# Substitutions in a minibinder against a stress responsive A/B barrel domain

The target was the Stress responsive A/B Barrel Domain from Betaproteobacteria.

Target sequence: MKIRHLVLLRFKQDTPASEQARCMRDFAKLADLIEGIVDFEHGANSSPEGLDKGYTHAAIVTFAGPAFRDAYLDHATHLAFVARLKPWLDEVLVFDYGI

Starting binder: SKEDKKIVKKAAKELKKILKNGGKKDIKEFLKDFGLPEKNVNGFADVFYLTKIKFKNNPKMRDEAAEALAKEMLKVKKEDEAAKQ

Co-folded model of the target and the binder:
């Protein structure tokens, strides 16, 4: 059973566009560095409805199974990424589901 | 590089000690002394402190996290220095 790990990011208003782009590139690189990630996709918010609650970006990490998702959350490389990401975020919303 | 590996190894060793015996204040002091840019100190300190809590019964994973975070600290420091030139 694959896992979709959906991450919505709200960058702080004063976050430089270059820092936002670097954060999303670093996020994408985790798919090459951490075992069990079978797909990665991300994008900037383009929703026109006014229902996005200020979230600026989304990413979906697809894991080969729940054990890979659990190991990813504790993986040293993921923790180092979070350390660089956190100062730029107002909010993060995480939603995981099986497929 | 060979010198980068020595710097990372020394930093990781100190971080492992702080994760065992120190608090968030001790972590922040070390990060500042290491030369981490001020904008990065809180994010790294938060993750280091969570590592202490999360892996209190898993010293192997705690040590691996300290090593990875030390590598990233040096990378961030070098990127900041290059940007100022």
């Amino acid at each position: 059973m694959k896992i979709r790990h959906l991450v919505l990011l709200r960058f702080k208003q004063d976050t430089p566009a270059s820092e936002q782009a670097r954060c999303m590139r670093d996020f994408a690189k985790l798919a090459d560095l951490i075992e069990g990630i079978v797909d990665f996709e991300h994008g900037a918010n383009s929703s026109p409805e006014g229902l996005d609650k200020g979230y600026t970006h989304a990413a979906i990490v697809t894991f080969a199974g729940p054990a890979f998702r659990d190991a990813y959350l504790d993986h040293a490389t993921h923790l180092a990424f979070v350390a660089r990401l956190k100062p730029w975020l107002d909010e993060v919303l995480v939603f995981d589901y099986g497929i | 590089s060979k010198e980068d590996k020595k710097i990372v190894k020394k930093a990781a060793k100190e971080l492992k000690k702080i994760l065992k015996n120190g608090g968030k204040k001790d972590i922040k002091e070390f990060l500042k002394d290491f030369g981490l840019p001020e904008k990065n100190v809180n994010g790294f300190a938060d993750v280091f402190y969570l590592t202490k809590i999360k892996f209190k019964n898993n010293p192997k994973m705690r040590d691996e996290a300290a090593e990875a975070l030390a590598k990233e600290m040096l990378k961030v420091k070098k990127e900041d220095e290059a940007a100022k030139q």

Every structure and outcome described here came from computation, and no affinity was measured.

## Binder helices 3 and 4

The first mutant carried V76I, and the prediction was that it would hold the target about as tightly as the starting design did. The binder's Val76, in helix 4, lay against the target's Arg84, and isoleucine did the same. Both are branched hydrophobic residues, suited to the carbon stretch of an arginine side chain. The extra carbon brought no clear benefit here, and the starting design remained the best design so far.

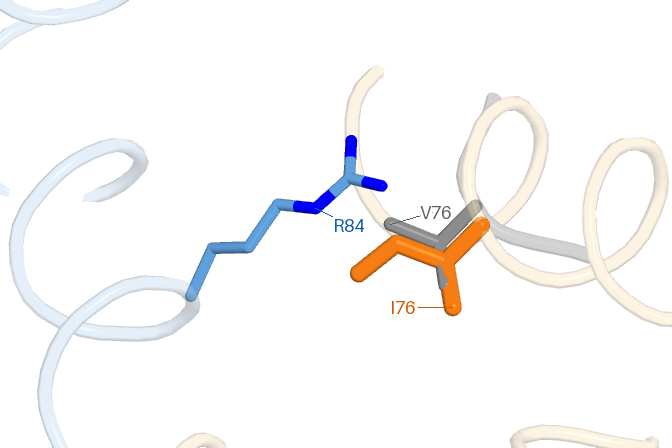
V76I beside the target's Arg84, with the old side chain in gray, the new one in orange and target residues in blue. Each close-up shows one of several predicted models, with close polar atoms joined by dashes; some don't hold up in repeat predictions, and the text doesn't count them.

The K54I mutant gave a large loss in predicted affinity. Lys54, in binder helix 3, had formed a salt bridge with the target's Asp74 and a hydrogen bond to the backbone of its Leu73. An isoleucine side chain can do neither, and the mutant could not be placed reliably on the target. The lysine probably served as a polar anchor, and it was retained.

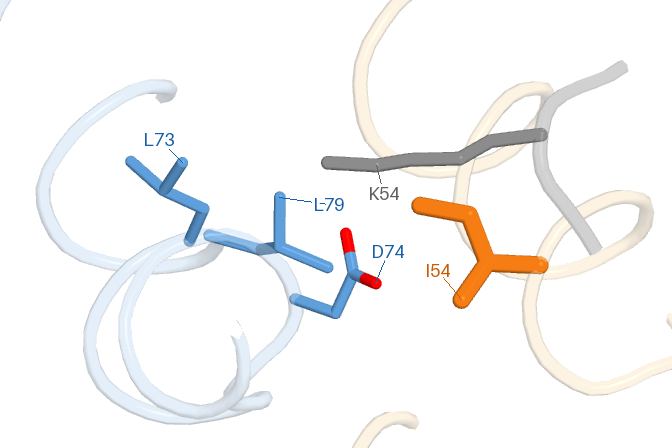
K54I with the target's Leu73, Asp74 and Leu79.

For this binder, Y49F was predicted to be roughly neutral for binding. Position 49 also belonged to helix 3, but neither tyrosine nor phenylalanine made a consistent contact with the target. The hydroxyl that distinguishes them apparently had no job at the interface, and Tyr49 stayed.

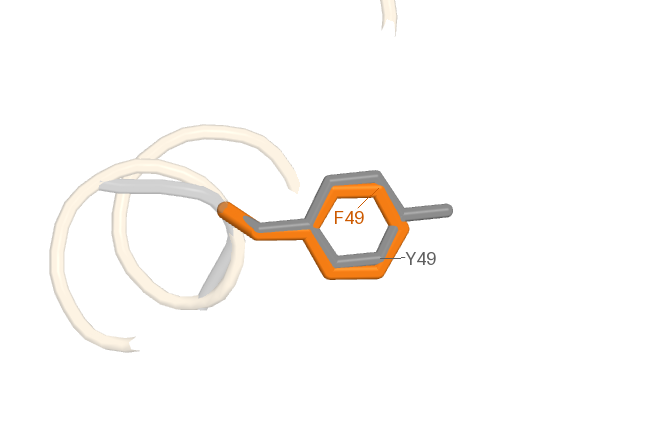
Y49F, with no target residue near enough to be drawn.

Modelling M61Y suggested much poorer binding. The binder's Met61, in helix 4, had rested against the target's Asp74, and with tyrosine there the complex had no dependable predicted arrangement. Methionine is slender and can bend around its neighbours, so a broad, rigid ring may have been hard to fit in its place. The substitution was dropped.

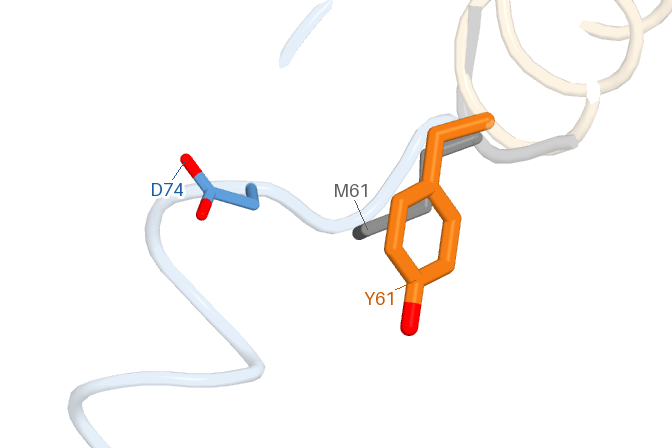
M61Y next to the target's Asp74.

## The side facing the target's Lys86, Pro87 and Trp88

Against the best design so far, G43F was predicted to bind far more weakly. Gly43, in binder helix 3, had only grazed the target's Ala83, Lys86 and Pro87, and the phenylalanine mutant yielded no trustworthy model of the complex. A light contact at a glycine can mean that there is room to fill, or that the backbone is already close to the target. This result suggested too little room for an aromatic ring.

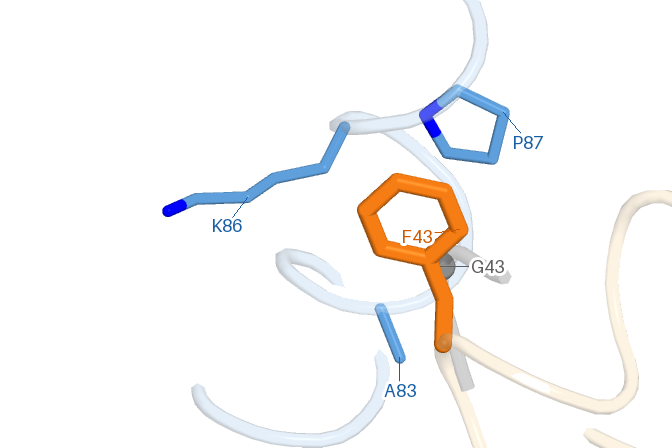
G43F with the target's Ala83, Lys86 and Pro87.

With G43K, the target was also expected to be held far more weakly. Again the glycine's light contacts gave way to a binder whose position was uncertain. Lysine is flexible but long, and it would have brought a positive charge near the target's Lys86. Crowding, repulsion or both could have been responsible, and Gly43 was kept.

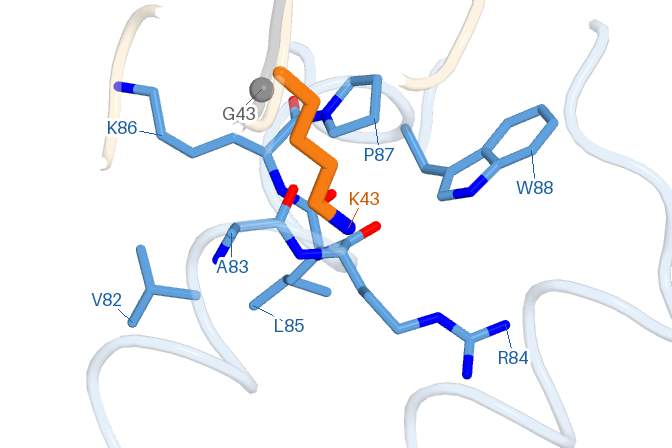
G43K laid onto the earlier design's pose, with the target's residues from Val82 to Trp88.

The N40Y mutant showed a large gain in predicted affinity. Asn40, in binder helix 3, had made no lasting contact with the target. Tyrosine reached the target's Arg84, Pro87 and Trp88, lying against them and forming a hydrogen bond to Trp88. Proline, tryptophan and the stalk of arginine all offer good surfaces for an aromatic ring, and tyrosine adds a polar tip, so the gain plausibly came from putting an idle position to work.

Elsewhere, the binder's Lys54 settled against the target's Asp74, while its Phe44 lost contact with the target's Arg84. This mutant became the best design so far, and Tyr40 was carried forward.

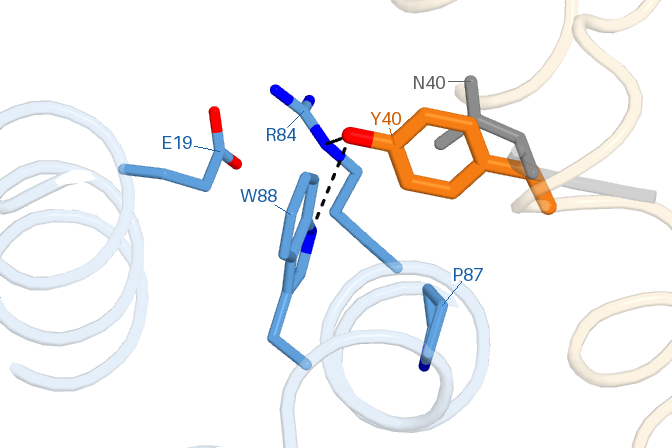
N40Y with the target's Glu19, Arg84, Pro87 and Trp88.

## Along the target's surface from Asp74 to Arg84

In the binder that now carried Tyr40, E79R was predicted to hinder binding. Glu79, in helix 4, had formed a salt bridge with the target's Arg84. The new arginine touched the target's Arg22, but it put a positive charge close to both Arg22 and Arg84, and the binder's Asp46 lost its contact with the target's Lys86. Exchanging attraction for repulsion probably outweighed the added packing, and the glutamate stayed.

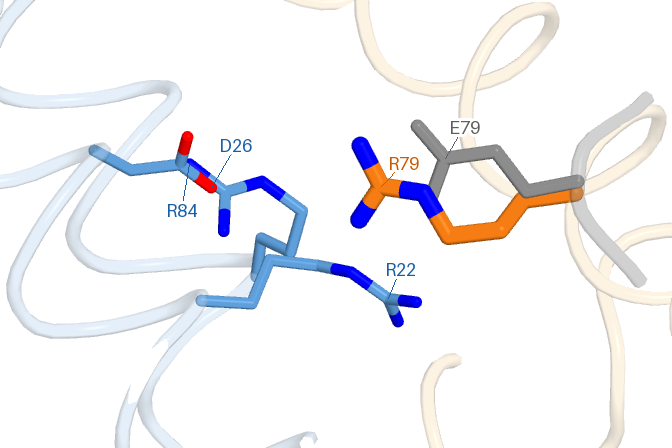
E79R with the target's Arg22, Asp26 and Arg84.

The calculation for E64A suggested essentially unchanged binding. Glu64, in binder helix 4, had only brushed the target's Ala76, and alanine did likewise. The carboxylate had no charged partner on the target, which may explain why removing it mattered so little. With nothing gained, the substitution was not adopted.

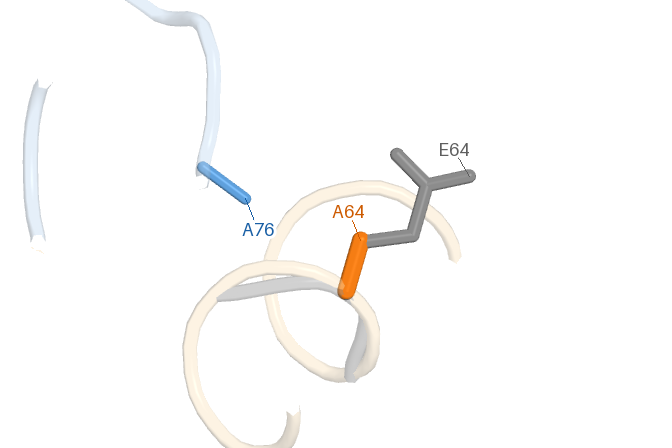
E64A near the target's Ala76.

Compared with the best design so far, L69N was far weaker in the prediction. Leu69, in binder helix 4, had sat against the target's Ala80, which asparagine hardly reached. The contact between the binder's Asp46 and the target's Lys86 also disappeared. An alanine offers only a methyl group, which a leucine can cover well but which gives a polar amide nothing to bond with. The loss of that hydrophobic fit was the likely cause, and Leu69 was retained.

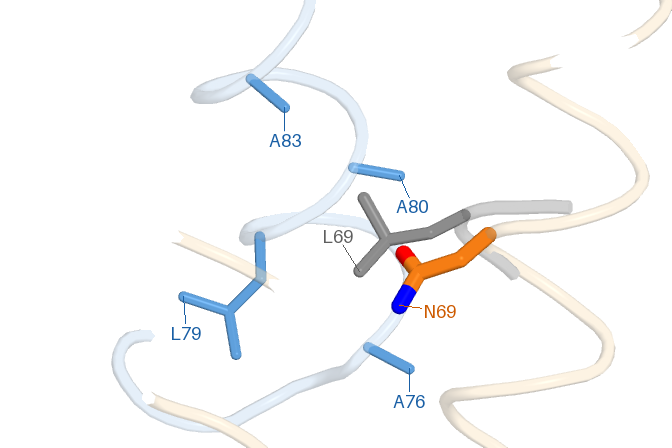
L69N with the target's Ala76, Leu79, Ala80 and Ala83.

With F55R in place, the binder was predicted to hold the target more weakly. The ring of Phe55, in helix 3, had covered the target's Asp74 and Leu79. Arginine exchanged that packing for a hydrogen bond to the backbone of Asp74, and the binder's Lys54 and Met61 also stopped lying against that aspartate.

An arginine might seem a natural partner for an acidic residue, but no new salt bridge appeared. The ring seemed more useful, both for covering the leucine and for keeping its own neighbours seated, and it stayed.

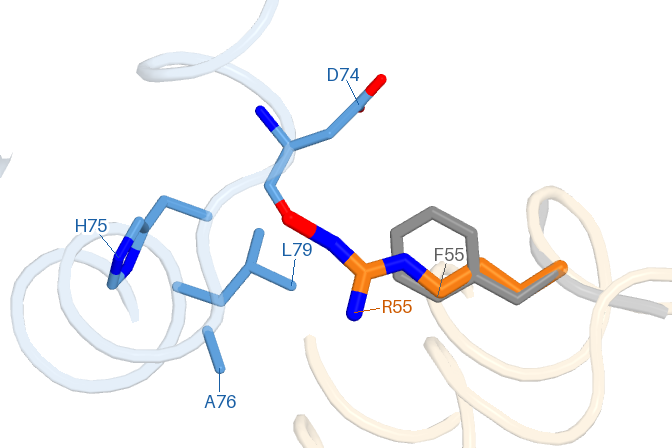
F55R with the target's Asp74, His75, Ala76 and Leu79.

## Binder position 43 and the target's Pro87

The G43D mutant, made with Tyr40 present, came out about level with the best design so far in predicted affinity. Glycine in this design had lightly touched the target's Ala83 and Lys86. Aspartate made fuller contact with Lys86 and Pro87, although it formed no salt bridge, and the binder's Asp46 lost its packing against Lys86. A short side chain could evidently be accommodated, but this one brought no net benefit and was not kept.

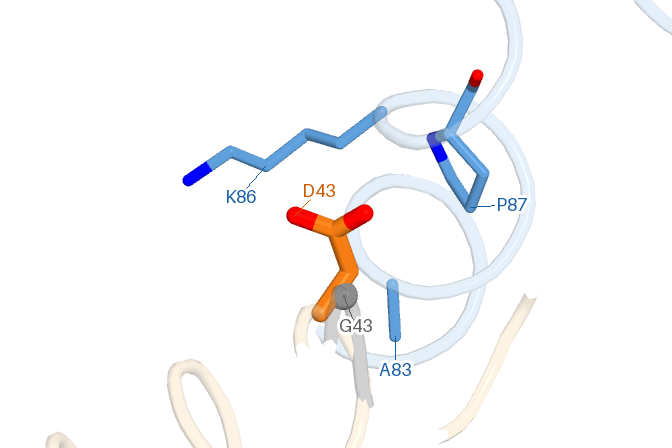
G43D with the target's Ala83, Lys86 and Pro87.

For the same binder, G43A was predicted to help binding. Like aspartate, alanine replaced the glycine's glancing contacts with packing against the target's Lys86 and Pro87, and the binder's Asp46 again lost its packing against Lys86.

The contacts alone therefore did not explain why alanine did better. Its methyl group may have filled a small gap without the cost of partly burying a charge, and alanine also favors a helix more than glycine or aspartate does. This mutant, with Tyr40 and Ala43, became the best design so far.

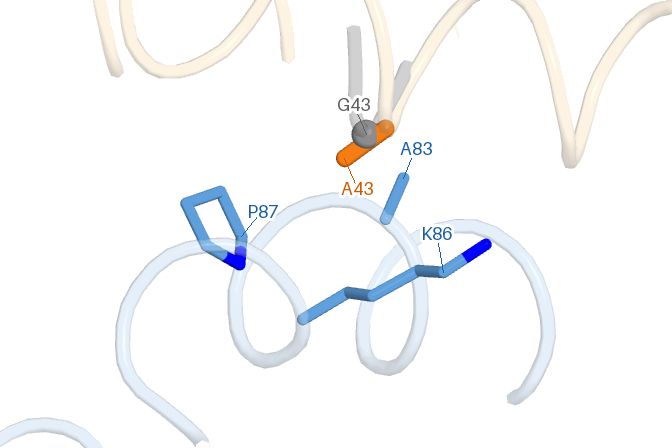
G43A with the target's Ala83, Lys86 and Pro87.

Evaluating A43Y pointed to much poorer predicted binding. Tyrosine kept the alanine's contacts with the target's Lys86 and Pro87 and added Ala83, but interactions present in the Ala43 design were lost elsewhere. The binder's Tyr40 gave up a hydrogen bond to the target's Arg84, Asp46 a salt bridge to the target's Lys86, and Phe55 its packing against the target's Leu79.

The ring probably shifted the binder out of its preferred seat. That reading fitted the whole series at position 43, where phenylalanine, lysine and tyrosine fared badly, aspartate was tolerated and alanine did best. Ala43 stayed.

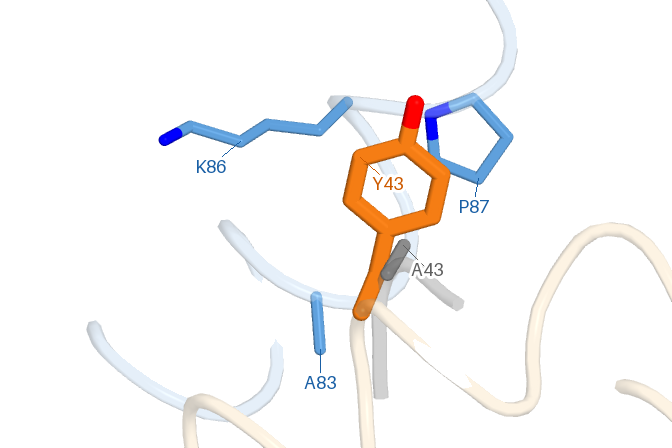
A43Y with the target's Ala83, Lys86 and Pro87.

## Contacts with the target's Arg84 and Asp74

Relative to the best design so far, E72L was predicted to be much weaker. Glu72, in binder helix 4, had lain against the target's Ala80 and formed a salt bridge with its Arg84, despite sitting near the like charge of the target's Asp26. Leucine removed that repulsion and touched both Ala80 and Arg84, but could not supply the salt bridge.

The binder's Tyr40 also lost its hydrogen bond to the target's Arg84 and its packing against the target's Trp88. The glutamate may have held the arginine in a position that suited the tyrosine as well, and it was retained.

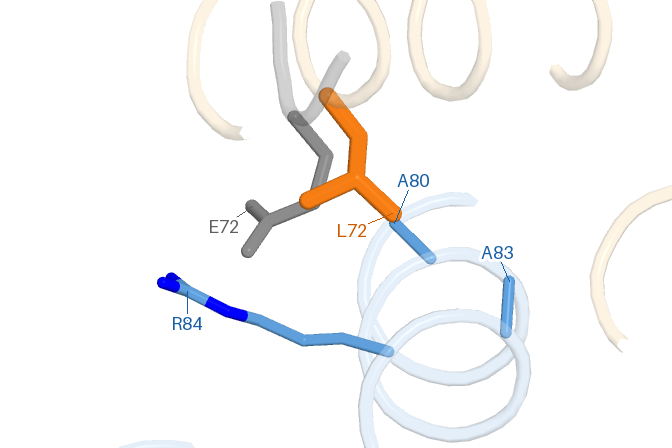
E72L with the target's Ala80, Ala83 and Arg84.

When V76I was tried again, now alongside Tyr40 and Ala43, the target was predicted to be held more tightly. Isoleucine lay against the target's Arg84 just as valine had, and the binder's Phe44 regained its contact with that arginine. Meanwhile the binder lost the hydrogen bond from Tyr40 to Arg84, the salt bridge from Asp46 to the target's Lys86, and the packing of Glu72 against the target's Ala80.

These mixed changes did not clearly account for the gain, though the larger side chain may have enclosed Arg84 more snugly. The same substitution had been neutral in the starting design, so its value seemed to depend on its surroundings. Ile76 was carried forward in the new best design so far.

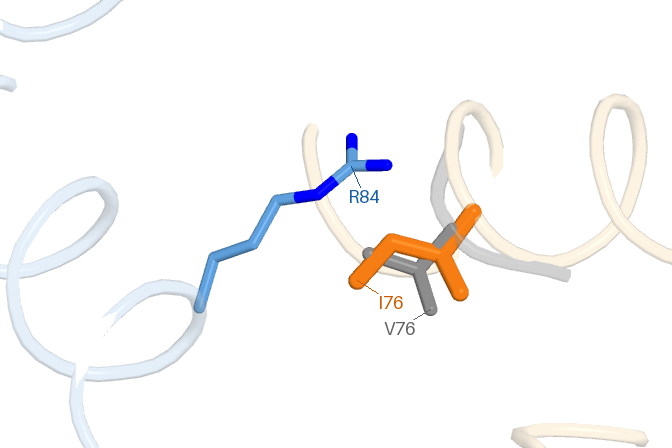
V76I, in the binder carrying Tyr40 and Ala43, beside the target's Arg84.

The M61K mutant left predicted affinity about where it was. The binder's Met61 had rested on the target's Asp74, whereas lysine only skimmed it and formed no salt bridge. Taken with the earlier tyrosine result, this suggested that a slim, flexible shape mattered more at position 61 than close contact or charge. Methionine stayed.

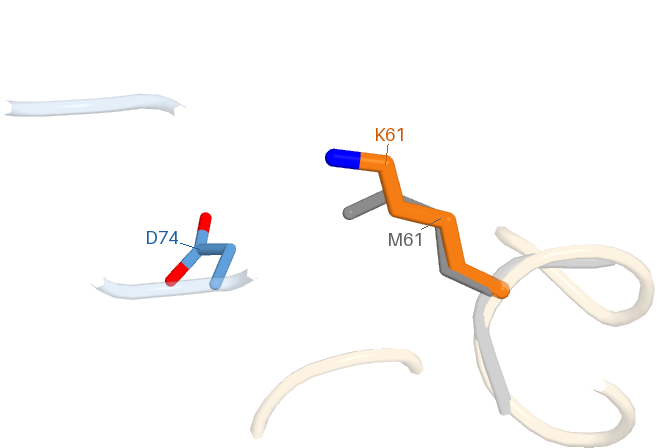
M61K next to the target's Asp74.

For this binder, F44V was predicted to hinder binding severely. Phe44, in helix 3, had lain across the target's Ala83 and Arg84, while valine kept only a faint contact with Ala83. The salt bridge from the binder's Asp46 to the target's Lys86 returned, as did the packing of the binder's Glu72 against the target's Ala80, but these did not compensate. Valine was probably too short to fill the ring's space, and it was not adopted.

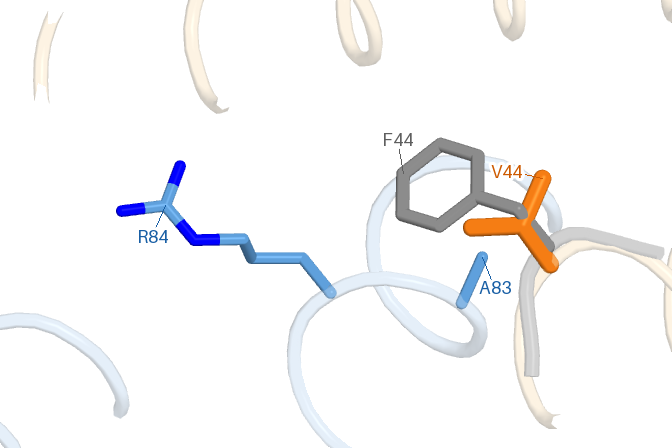
F44V with the target's Ala83 and Arg84.

Modelling F44Y likewise suggested far poorer binding. Tyrosine lay against the target's Ala83 and Arg84 just as phenylalanine had, so the contacts did not explain the loss. The added hydroxyl may have been crowded, or buried without a hydrogen-bonding partner. With both a smaller residue and a slightly larger, more polar one faring badly, the site appeared closely matched to Phe44, which was kept.

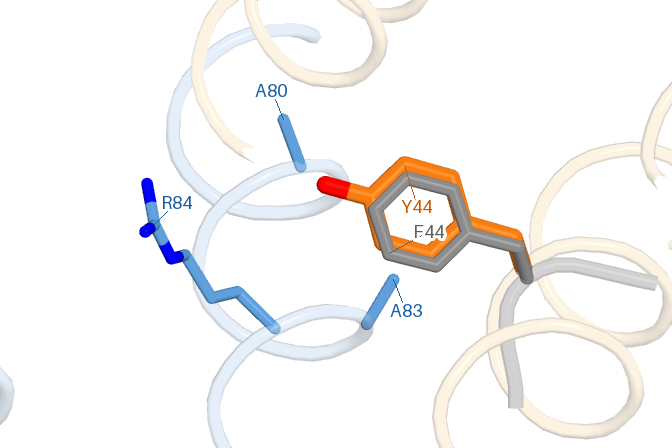
F44Y with the target's Ala80, Ala83 and Arg84.

## The whole interface

The best design overall combined N40Y, G43A and V76I. It was predicted to bind far better than the starting design, and its interface was modelled with confidence.

Final binder: SKEDKKIVKKAAKELKKILKNGGKKDIKEFLKDFGLPEKYVNAFADVFYLTKIKFKNNPKMRDEAAEALAKEMLKIKKEDEAAKQ

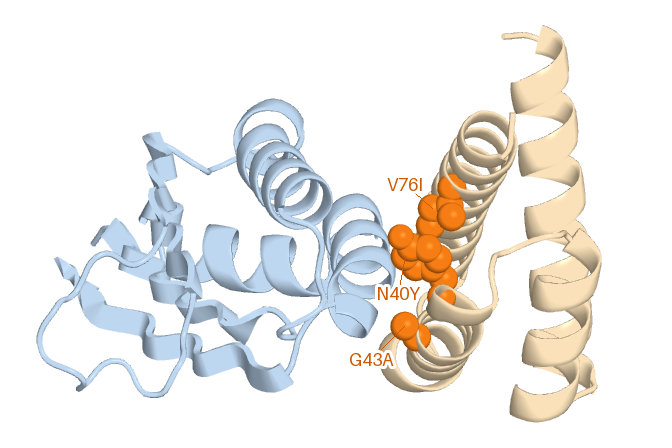
The whole final complex, with the target in pale blue, the binder in pale orange and the side chains that differ from the start as orange spheres.

The predictions favored a binder that covered the target's largely helical surface from Asp74 to Trp88 and surrounded its Arg84. That arginine was best served by both charge and packing: acidic side chains at binder positions 72 and 79, phenylalanine at 44, and isoleucine at 76 once Tyr40 and Ala43 were present. Tyrosine at binder position 40 extended the interface over the target's Pro87 and Trp88, while position 43 did best with just a methyl group against Pro87.

The target's Ala80 was better matched by a hydrophobic leucine at binder position 69 than by a polar residue. Around the target's Asp74 and Leu79, the models favored lysine at 54 for its salt bridge, an aromatic ring at 55 and a flexible side chain at 61. The substitutions tried at binder positions 49 and 64 made little difference.

The changes to avoid, according to the predictions, were long or bulky side chains at binder position 43, a ring at 61, a smaller or hydroxyl-bearing residue at 44, and a positive charge at 79 facing the target's arginines. They also argued against exchanging the salt bridges at 54 and 72 for hydrophobic residues, or the hydrophobic packing at 55 and 69 for polar ones.